The target was the DnaB-like replicative helicase from unclassified Caudoviricetes.

Target sequence: MENRNLSNLNPVRSVYTVIGSICQDTELLRHNDCQLKPEDFMQSLHRIVFKAINNIVFNASGDRVTNITAIDIDNYLSSYPTQYKVWNEQKGYDYIQNCLEHANKETFWQSYDLLKKCLY

Starting nanobody, numbered sequentially along the chain: QVQLQESGGGLVQAGGSLRLSCAASGSPLSTKSVGWYRQAPGKEREFVAAISRQGRTLYADSVKGRFTISRDNAKNTVYLQMNSLKPEDTAVYYCAVIIFVTNRAGYWGQGTQVTVSS

Here is the predicted structure of the unmutated complex.
């Protein structure tokens, strides 16, 4: 687990739980009370991953994607060279694995609240 | 356009092994993520394993530790090594170019039957 100074960064564990839980159950992102934005994620990798997840969940085809894998994110980002470079350089697959290890639907809203509180 | 052909299926005793091949023509697989899926009679098609164009792999929980996906870009082929086979692995196995692992694939092969007897 990456050791971070909380005064400088979003709480990393809350980000892992939020992202990992959504990947396992995309209904969390569709919930009326979920108002996540890319700006809620301070690190470039976290922001790029959230943008990808958001576009996969709310895709124009209307397909209801219920879960998201690291391969889905990789495939999506591969069309965006600048973002794909960041994803690869910052080991996006390892990041998603860490997120999935922290996924917990029972504590999702607690982690969500901590993530939103960190910005203010 | 890409055409995919699976091979290597057959009848095998429980505990045995098979190696499936997914050969592509018409387009290189080196630029694509590829997955193996399976469908047992009367059941929905389910994800088995995937390999990204960077060589990263993903496995369904039911096959982790028993199955290995790999690619040989020089032969334009993706493989599924299946060890410790169980009767529950009996299905038609398909390879596909992946759009979304659990939801949507772009191009499918014809399938190859794997039957595991007890």
């Amino acid at each position: 687990m990456e050791n971070r100074n909380l005064s400088n960064l979003n709480p990393v564990r809350s980000v892992y739980t939020v992202i990992g839980s959504i990947c396992q159950d995309t209904e969390l992102l569709r919930h009326n009370d979920c108002q996540l934005k890319p700006e809620d994620f301070m690190q470039s990798l976290h922001r790029i991953v959230f943008k990808a997840i958001n576009n996969i969940v709310f895709n124009a085809s209307g397909d209801r994607v219920t879960n998201i894998t690291a391969i889905d994110i990789d495939n999506y980002l591969s069309s965006y060279p600048t973002q794909y470079k960041v994803w690869n350089e910052q080991k996006g697959y390892d990041y998603i694995q860490n997120c999935l290890e922290h996924a917990n639907k029972e504590t999702f809203w607690q982690s969500y609240d901590l993530l939103k509180k960190c910005l203010y | 356009q890409v055409q995919l052909q699976e091979s290597g299926g057959g009848l095998v005793q429980a505990g045995g092994s098979l190696r499936l091949s997914c050969a592509a023509s018409g387009s290189p697989l080196s630029t694509k993520s590829v997955g193996w899926y399976r469908q047992a009679p009367g059941k929905e098609r389910e994800f088995v394993a995937a390999i990204s164009r960077q060589g990263r792999t993903l496995y369904a929980d039911s096959v982790k530790g028993r199955f290995t996906i790999s690619r040989d870009n020089a032969k334009n082929t993706v493989y599924l090594q299946m060890n410790s086979l169980k009767p529950e692995d009996t299905a038609v196995y398909y390879c596909a170019v992946i759009i979304f692992v659990t939801n949507r694939a772009g191009y499918w092969g014809q399938g190859t039957q794997v039957t595991v007897s007890s």

All structures and changes in binding described here are computed predictions, not experimental observations.

The first mutant, R53E, ranked far lower than the starting design. Arg53, in the binder's CDR2 loop, had formed a hydrogen bond with the target's Ser78, whereas the glutamate version could not be placed reliably on the target. Reversing the charge may have made the loop a poor partner for a site containing several aspartates.

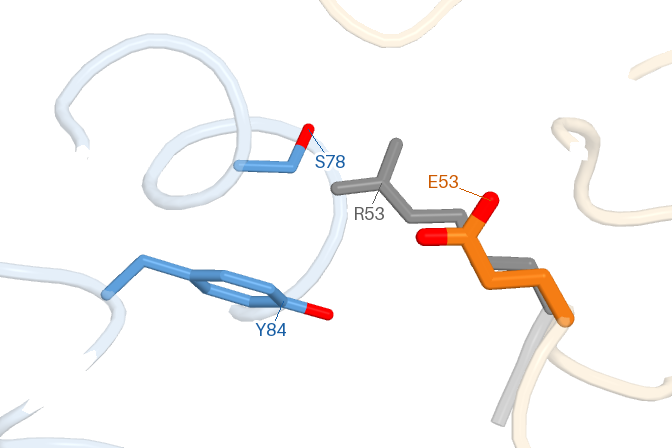
R53E is overlaid on the earlier pose near Ser78 and Tyr84, with the old side chain gray, the new one orange and these target residues blue. Here and below, any dashes link polar atoms that lie close in one sampled model; a bond that most other predictions lack is treated as absent in the text.

With S33R, in CDR1, predicted binding was much weaker. The small serine had been hydrogen-bonded to the target's Asn75, and with arginine no dependable binding arrangement emerged. There was probably too little room for so long a side chain.

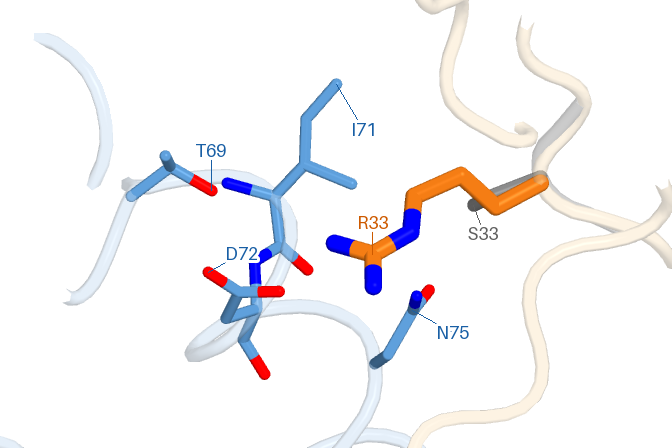
S33R is laid onto the earlier pose beside target residues Thr69, Ile71, Asp72 and Asn75.

The modelled interface deteriorated sharply with S52L/R56I/F100V/V101W. In CDR3, Phe100 had rested against the target's Ile56, Val65 and Asp72, while Val101 had nestled among the target's Thr69, Ile71 and Asp72. In CDR2, Arg56 had leaned on the target's Tyr93. Shrinking one hydrophobic side chain and enlarging its neighbour could have spoiled the fit, but the mutant's placement was uncertain and no single replacement could be blamed.

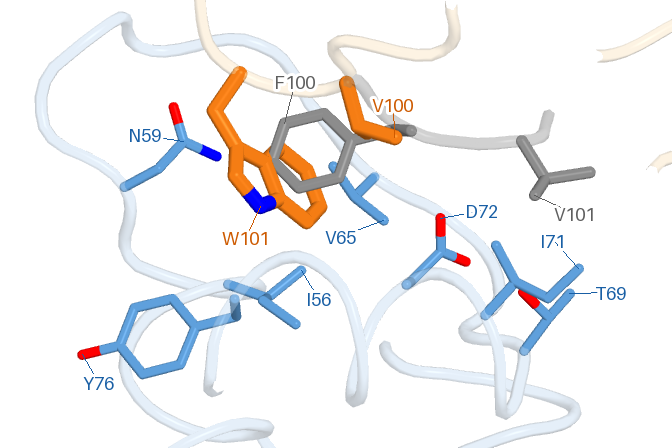
V101W and F100V are superimposed on the earlier pose, with target residues including Ile56, Val65, Ile71 and Asp72.

S33Y ranked far below the starting design. The serine's hydrogen bond to the target's Asn75 gave way to a complex too uncertain to interpret. Since a neutral ring fared as poorly as arginine had, bulk seemed a likelier problem than charge.

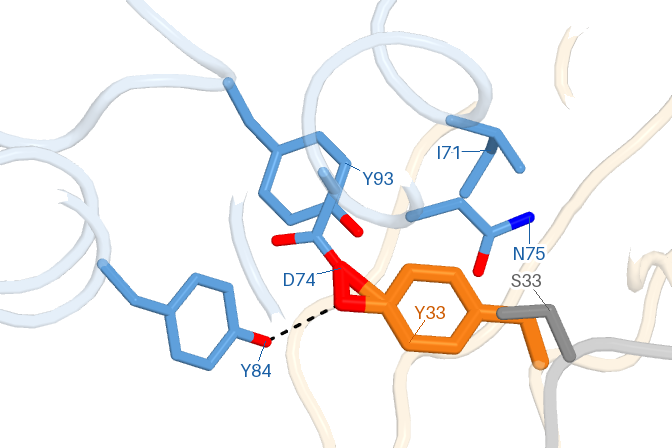
S33Y is shown with target residues Ile71, Asp74, Asn75, Tyr84 and Tyr93.

R53S left predicted binding essentially unchanged and was not adopted. Serine only grazed the target's Ser78, losing the hydrogen bond, while the binder's Asn103 gained one to the backbone of the target's Arg64. Arginine thus seemed dispensable in this background, suggesting that the trouble with R53E lay in the added glutamate.

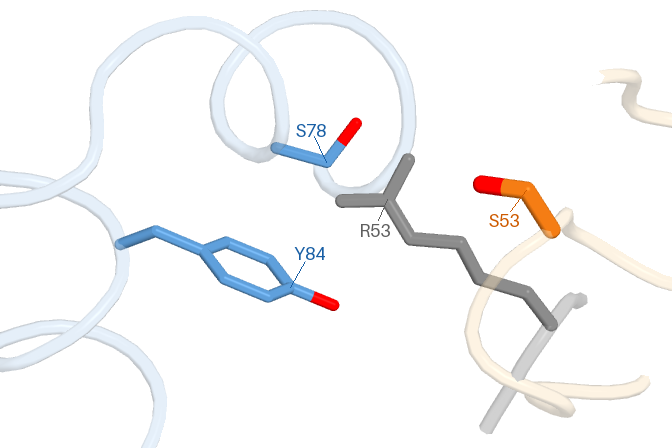
R53S appears beside the target's Ser78 and Tyr84.

For R56Y/L58F/I99Y/N103G, the ranking fell steeply. The binder's Arg56, Leu58 and Asn103 had lain against the target's Tyr93, Thr69 and Val65, respectively, and Ile99 had brushed the target's Asp72. New aromatic rings might have crowded the interface, or glycine might have loosened CDR3, but the mutant gave no trustworthy complex in which to check.

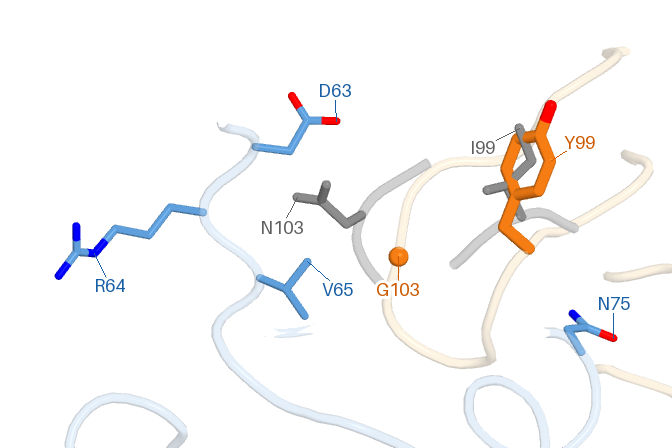
N103G and I99Y are overlaid on the earlier pose near target residues Asp63, Arg64, Val65 and Asn75.

S33R/A50L/T102L/R104H made predicted binding far weaker. The binder's Thr102 had sat against the target's Asn67, while its Ala50 and Arg104 had made only glancing contacts. The mutant found no convincing position on the target. S33R had done the same alone, so little could be learned about the other replacements.

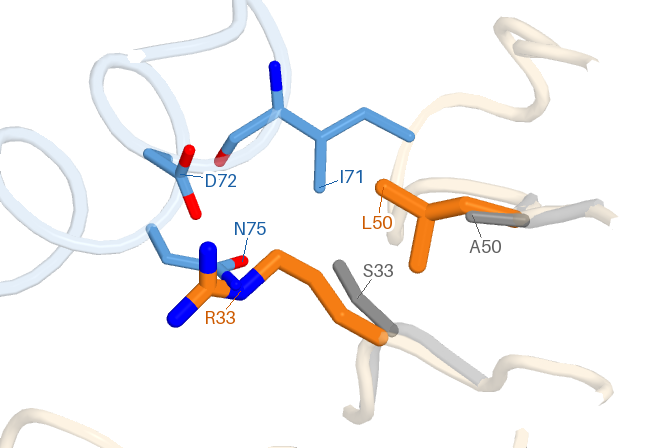
S33R and A50L are placed on the earlier pose with the target's Ile71, Asp72 and Asn75.

S33A ranked far higher than the start and became the working design. Alanine gave up the hydrogen bond to the target's Asn75 and only lightly touched that residue and nearby Ile71. Elsewhere, the binder's Gln54 gained a hydrogen bond to the target's Tyr84, and its Arg104 formed a salt bridge with the target's Asp63. Burying a hydroxyl costs its interactions with water, so a small nonpolar group may have let the surfaces settle together better than serine, arginine or tyrosine did.

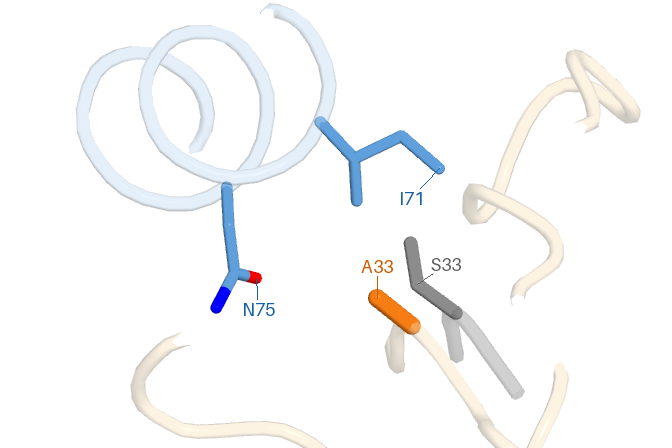
S33A is drawn next to the target's Ile71 and Asn75.

Adding S52F caused the modelled interface to deteriorate greatly. In the working design, Ser52 of CDR2 had been hydrogen-bonded to the target's Tyr93, but with phenylalanine the binder's position became unclear. The ring could not make that bond and was probably too large for the space.

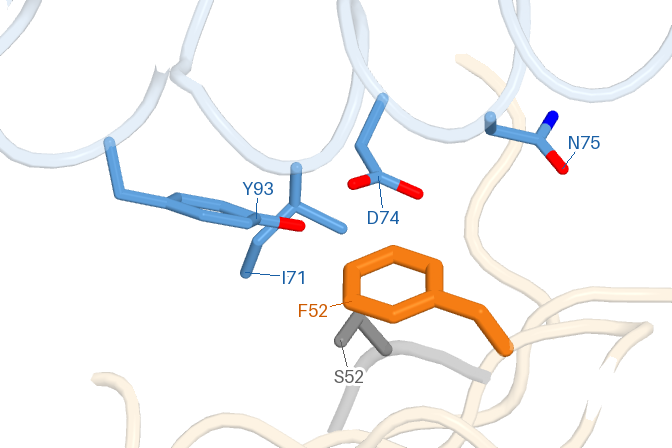
S52F is shown among target residues Ile71, Asp74, Asn75 and Tyr93.

T102S, in CDR3, ranked about level with the working design and was not kept. Threonine had both pressed against the target's Asn67 and hydrogen-bonded to it, whereas serine scarcely reached it. That contact apparently contributed little.

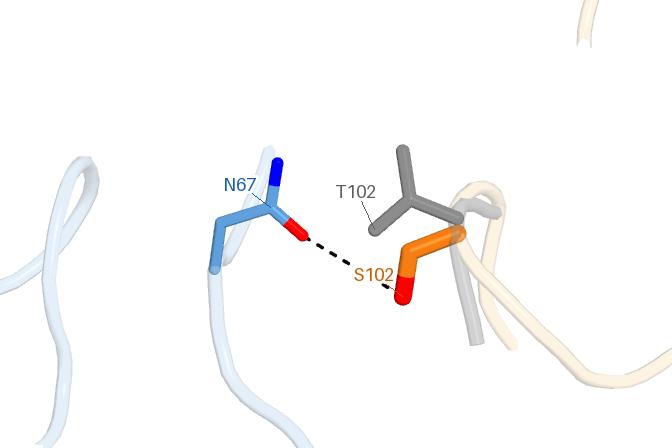
T102S appears alongside the target's Asn67.

Predicted binding was stronger with T102Y, which joined S33A in the working design. Tyrosine exchanged the contacts with the target's Asn67 for packing against its Thr69. Meanwhile, packing against the target's Asp72 passed from the binder's Val101 to Phe100. The broad ring plausibly covered surface that neither threonine nor serine could reach.

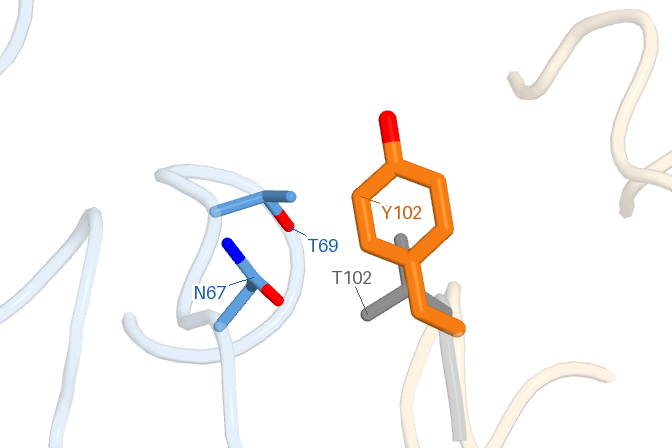
T102Y is shown with the target's Asn67 and Thr69.

F100Y ranked far lower than this working design. Phenylalanine had fitted against the target's Ile56, Val65 and Asp72, and the tyrosine version could not be positioned with any certainty. A hydroxyl can be costly beside hydrophobic residues, although any such penalty might have depended on how the rest of CDR3 held the ring.

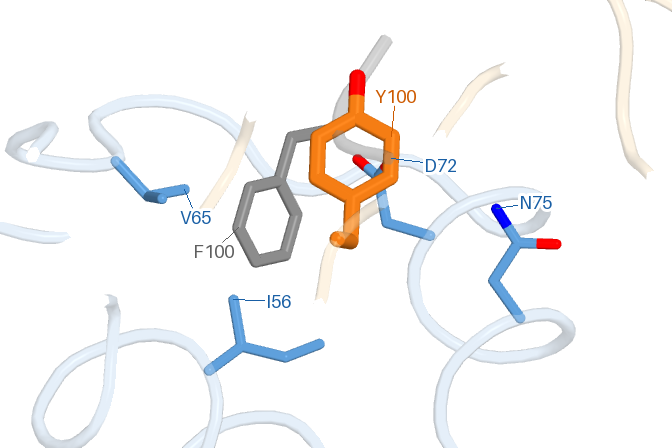
F100Y is laid onto the earlier pose near target residues Ile56, Val65, Asp72 and Asn75.

With R53S/Q54L/F100Y/N103S, predicted binding was weaker. By this stage the binder's Arg53 had a salt bridge to the target's Asp74 and hydrogen bonds to its Asn75 and Ser78, all of which serine lost. Leucine at binder position 54 lay against the target's Tyr84, where glutamine had hydrogen-bonded to both Tyr84 and Asn88. The bond from the binder's Ser52 to the target's Tyr93 also disappeared.

In CDR3, Ser103 lost asparagine's hydrogen bond to the target's Arg64 backbone and only skimmed its Val65, yet Tyr100 retained phenylalanine's packing partners. Tyrosine could therefore be accommodated in this setting. The CDR2 losses were a plausible cause of the decline, though they were not tested separately.

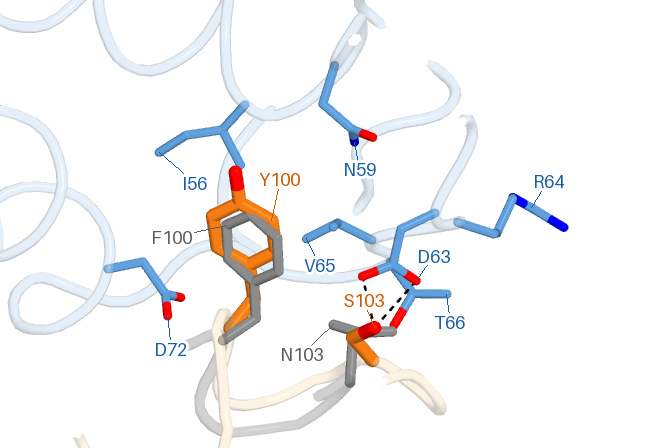
F100Y and N103S are drawn with target residues including Ile56, Arg64, Val65 and Asp72.

The modelled interface deteriorated severely with A33H/I51H/S52R/N103K. The binder's Ser52 and Asn103 had been hydrogen-bonded to the target's Tyr93 and Arg64 backbone, respectively, and the mutant had no credible bound arrangement. Crowding at binder positions 33 and 52 would have matched the earlier single replacements, but the individual effects could not be separated.

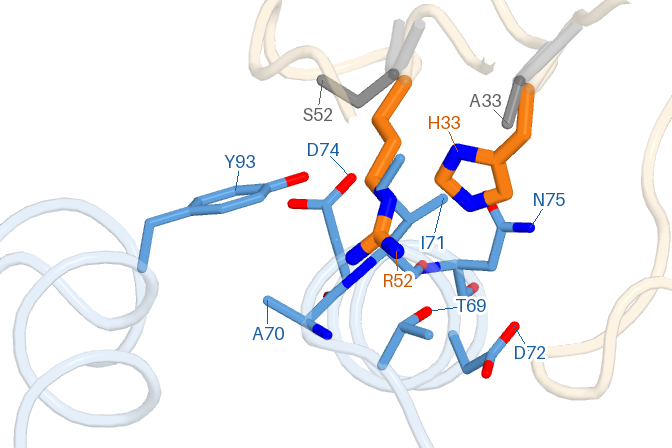
S52R and A33H are superimposed on the earlier pose, with target residues including Ile71, Asp74, Asn75 and Tyr93.

Q54G/F100Y/N103S/G106E ranked higher, and all four replacements entered the working design. The binder's Tyr100 rested on the target's Ile56 and Val65, while packing against the target's Asp72 returned to Val101. Gly54 and Ser103 gave up their predecessors' hydrogen bonds, and Glu106 in CDR3, like the glycine before it, made no lasting contact with the target.

These contacts did not readily explain the gain. Both mutants that accommodated Tyr100 also carried Ser103, hinting that a smaller residue nearby let the loop adjust. However, both had also replaced Gln54, and no mutant isolated either effect.

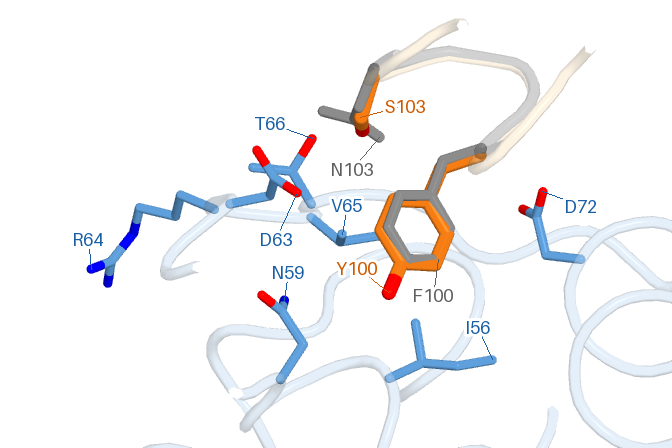
F100Y and N103S appear with target residues including Ile56, Val65, Thr66 and Asp72.

L58N weakened predicted binding and was not retained. Leucine in CDR2 had lain against the target's Thr69, whereas asparagine contacted the target's Ile71 instead. A polar amide was probably a poorer match for the nonpolar parts of this patch.

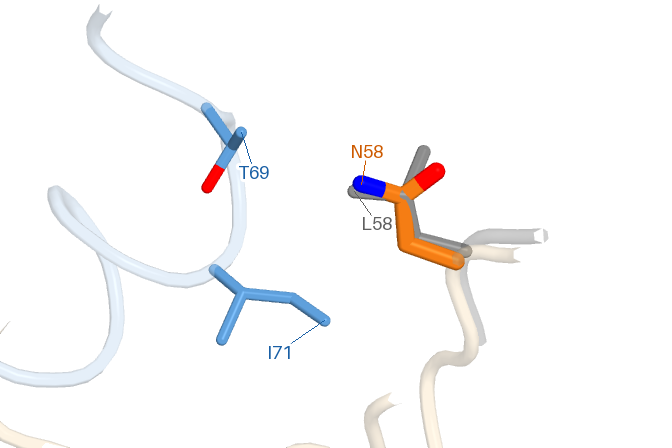
L58N is shown beside the target's Thr69 and Ile71.

The best design overall carried S33A/Q54G/F100Y/T102Y/N103S/G106E. It ranked far higher than the starting nanobody, and its interface was predicted with confidence.

Final sequence: QVQLQESGGGLVQAGGSLRLSCAASGSPLSTKAVGWYRQAPGKEREFVAAISRGGRTLYADSVKGRFTISRDNAKNTVYLQMNSLKPEDTAVYYCAVIIYVYSRAEYWGQGTQVTVSS

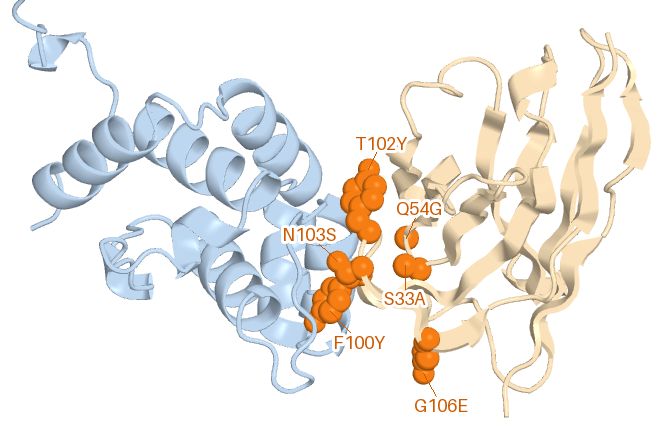
The whole final complex is shown with the target pale blue, the binder pale orange and the side chains that differ from the start as orange spheres.

Against this target, the predictions favored a binder whose CDR3 supplied hydrophobic and aromatic packing: a ring at position 100 against the target's Ile56 and Val65, valine at 101 against its Thr69, Ile71 and Asp72, and tyrosine at 102 against its Thr69. Polar contacts accompanied this core. The backbone of the binder's Ile98 and Ile99 hydrogen-bonded to the target's Asn75, that of Val101 bonded to the target's Asp72, and Arg104 paired with the target's Asp63. In CDR2, the favored design kept Ser52 and Arg56 at the target's Tyr93, Arg53 at its Ser78, and nonpolar Leu58 at its Thr69. In CDR1, alanine was preferred at position 33, even at the cost of a hydrogen bond.

The predictions disfavored bulky side chains at binder positions 33 and 52, glutamate at 53 and asparagine at 58. Tyrosine at 100 was favored only together with other replacements, which left phenylalanine the safer ring without them.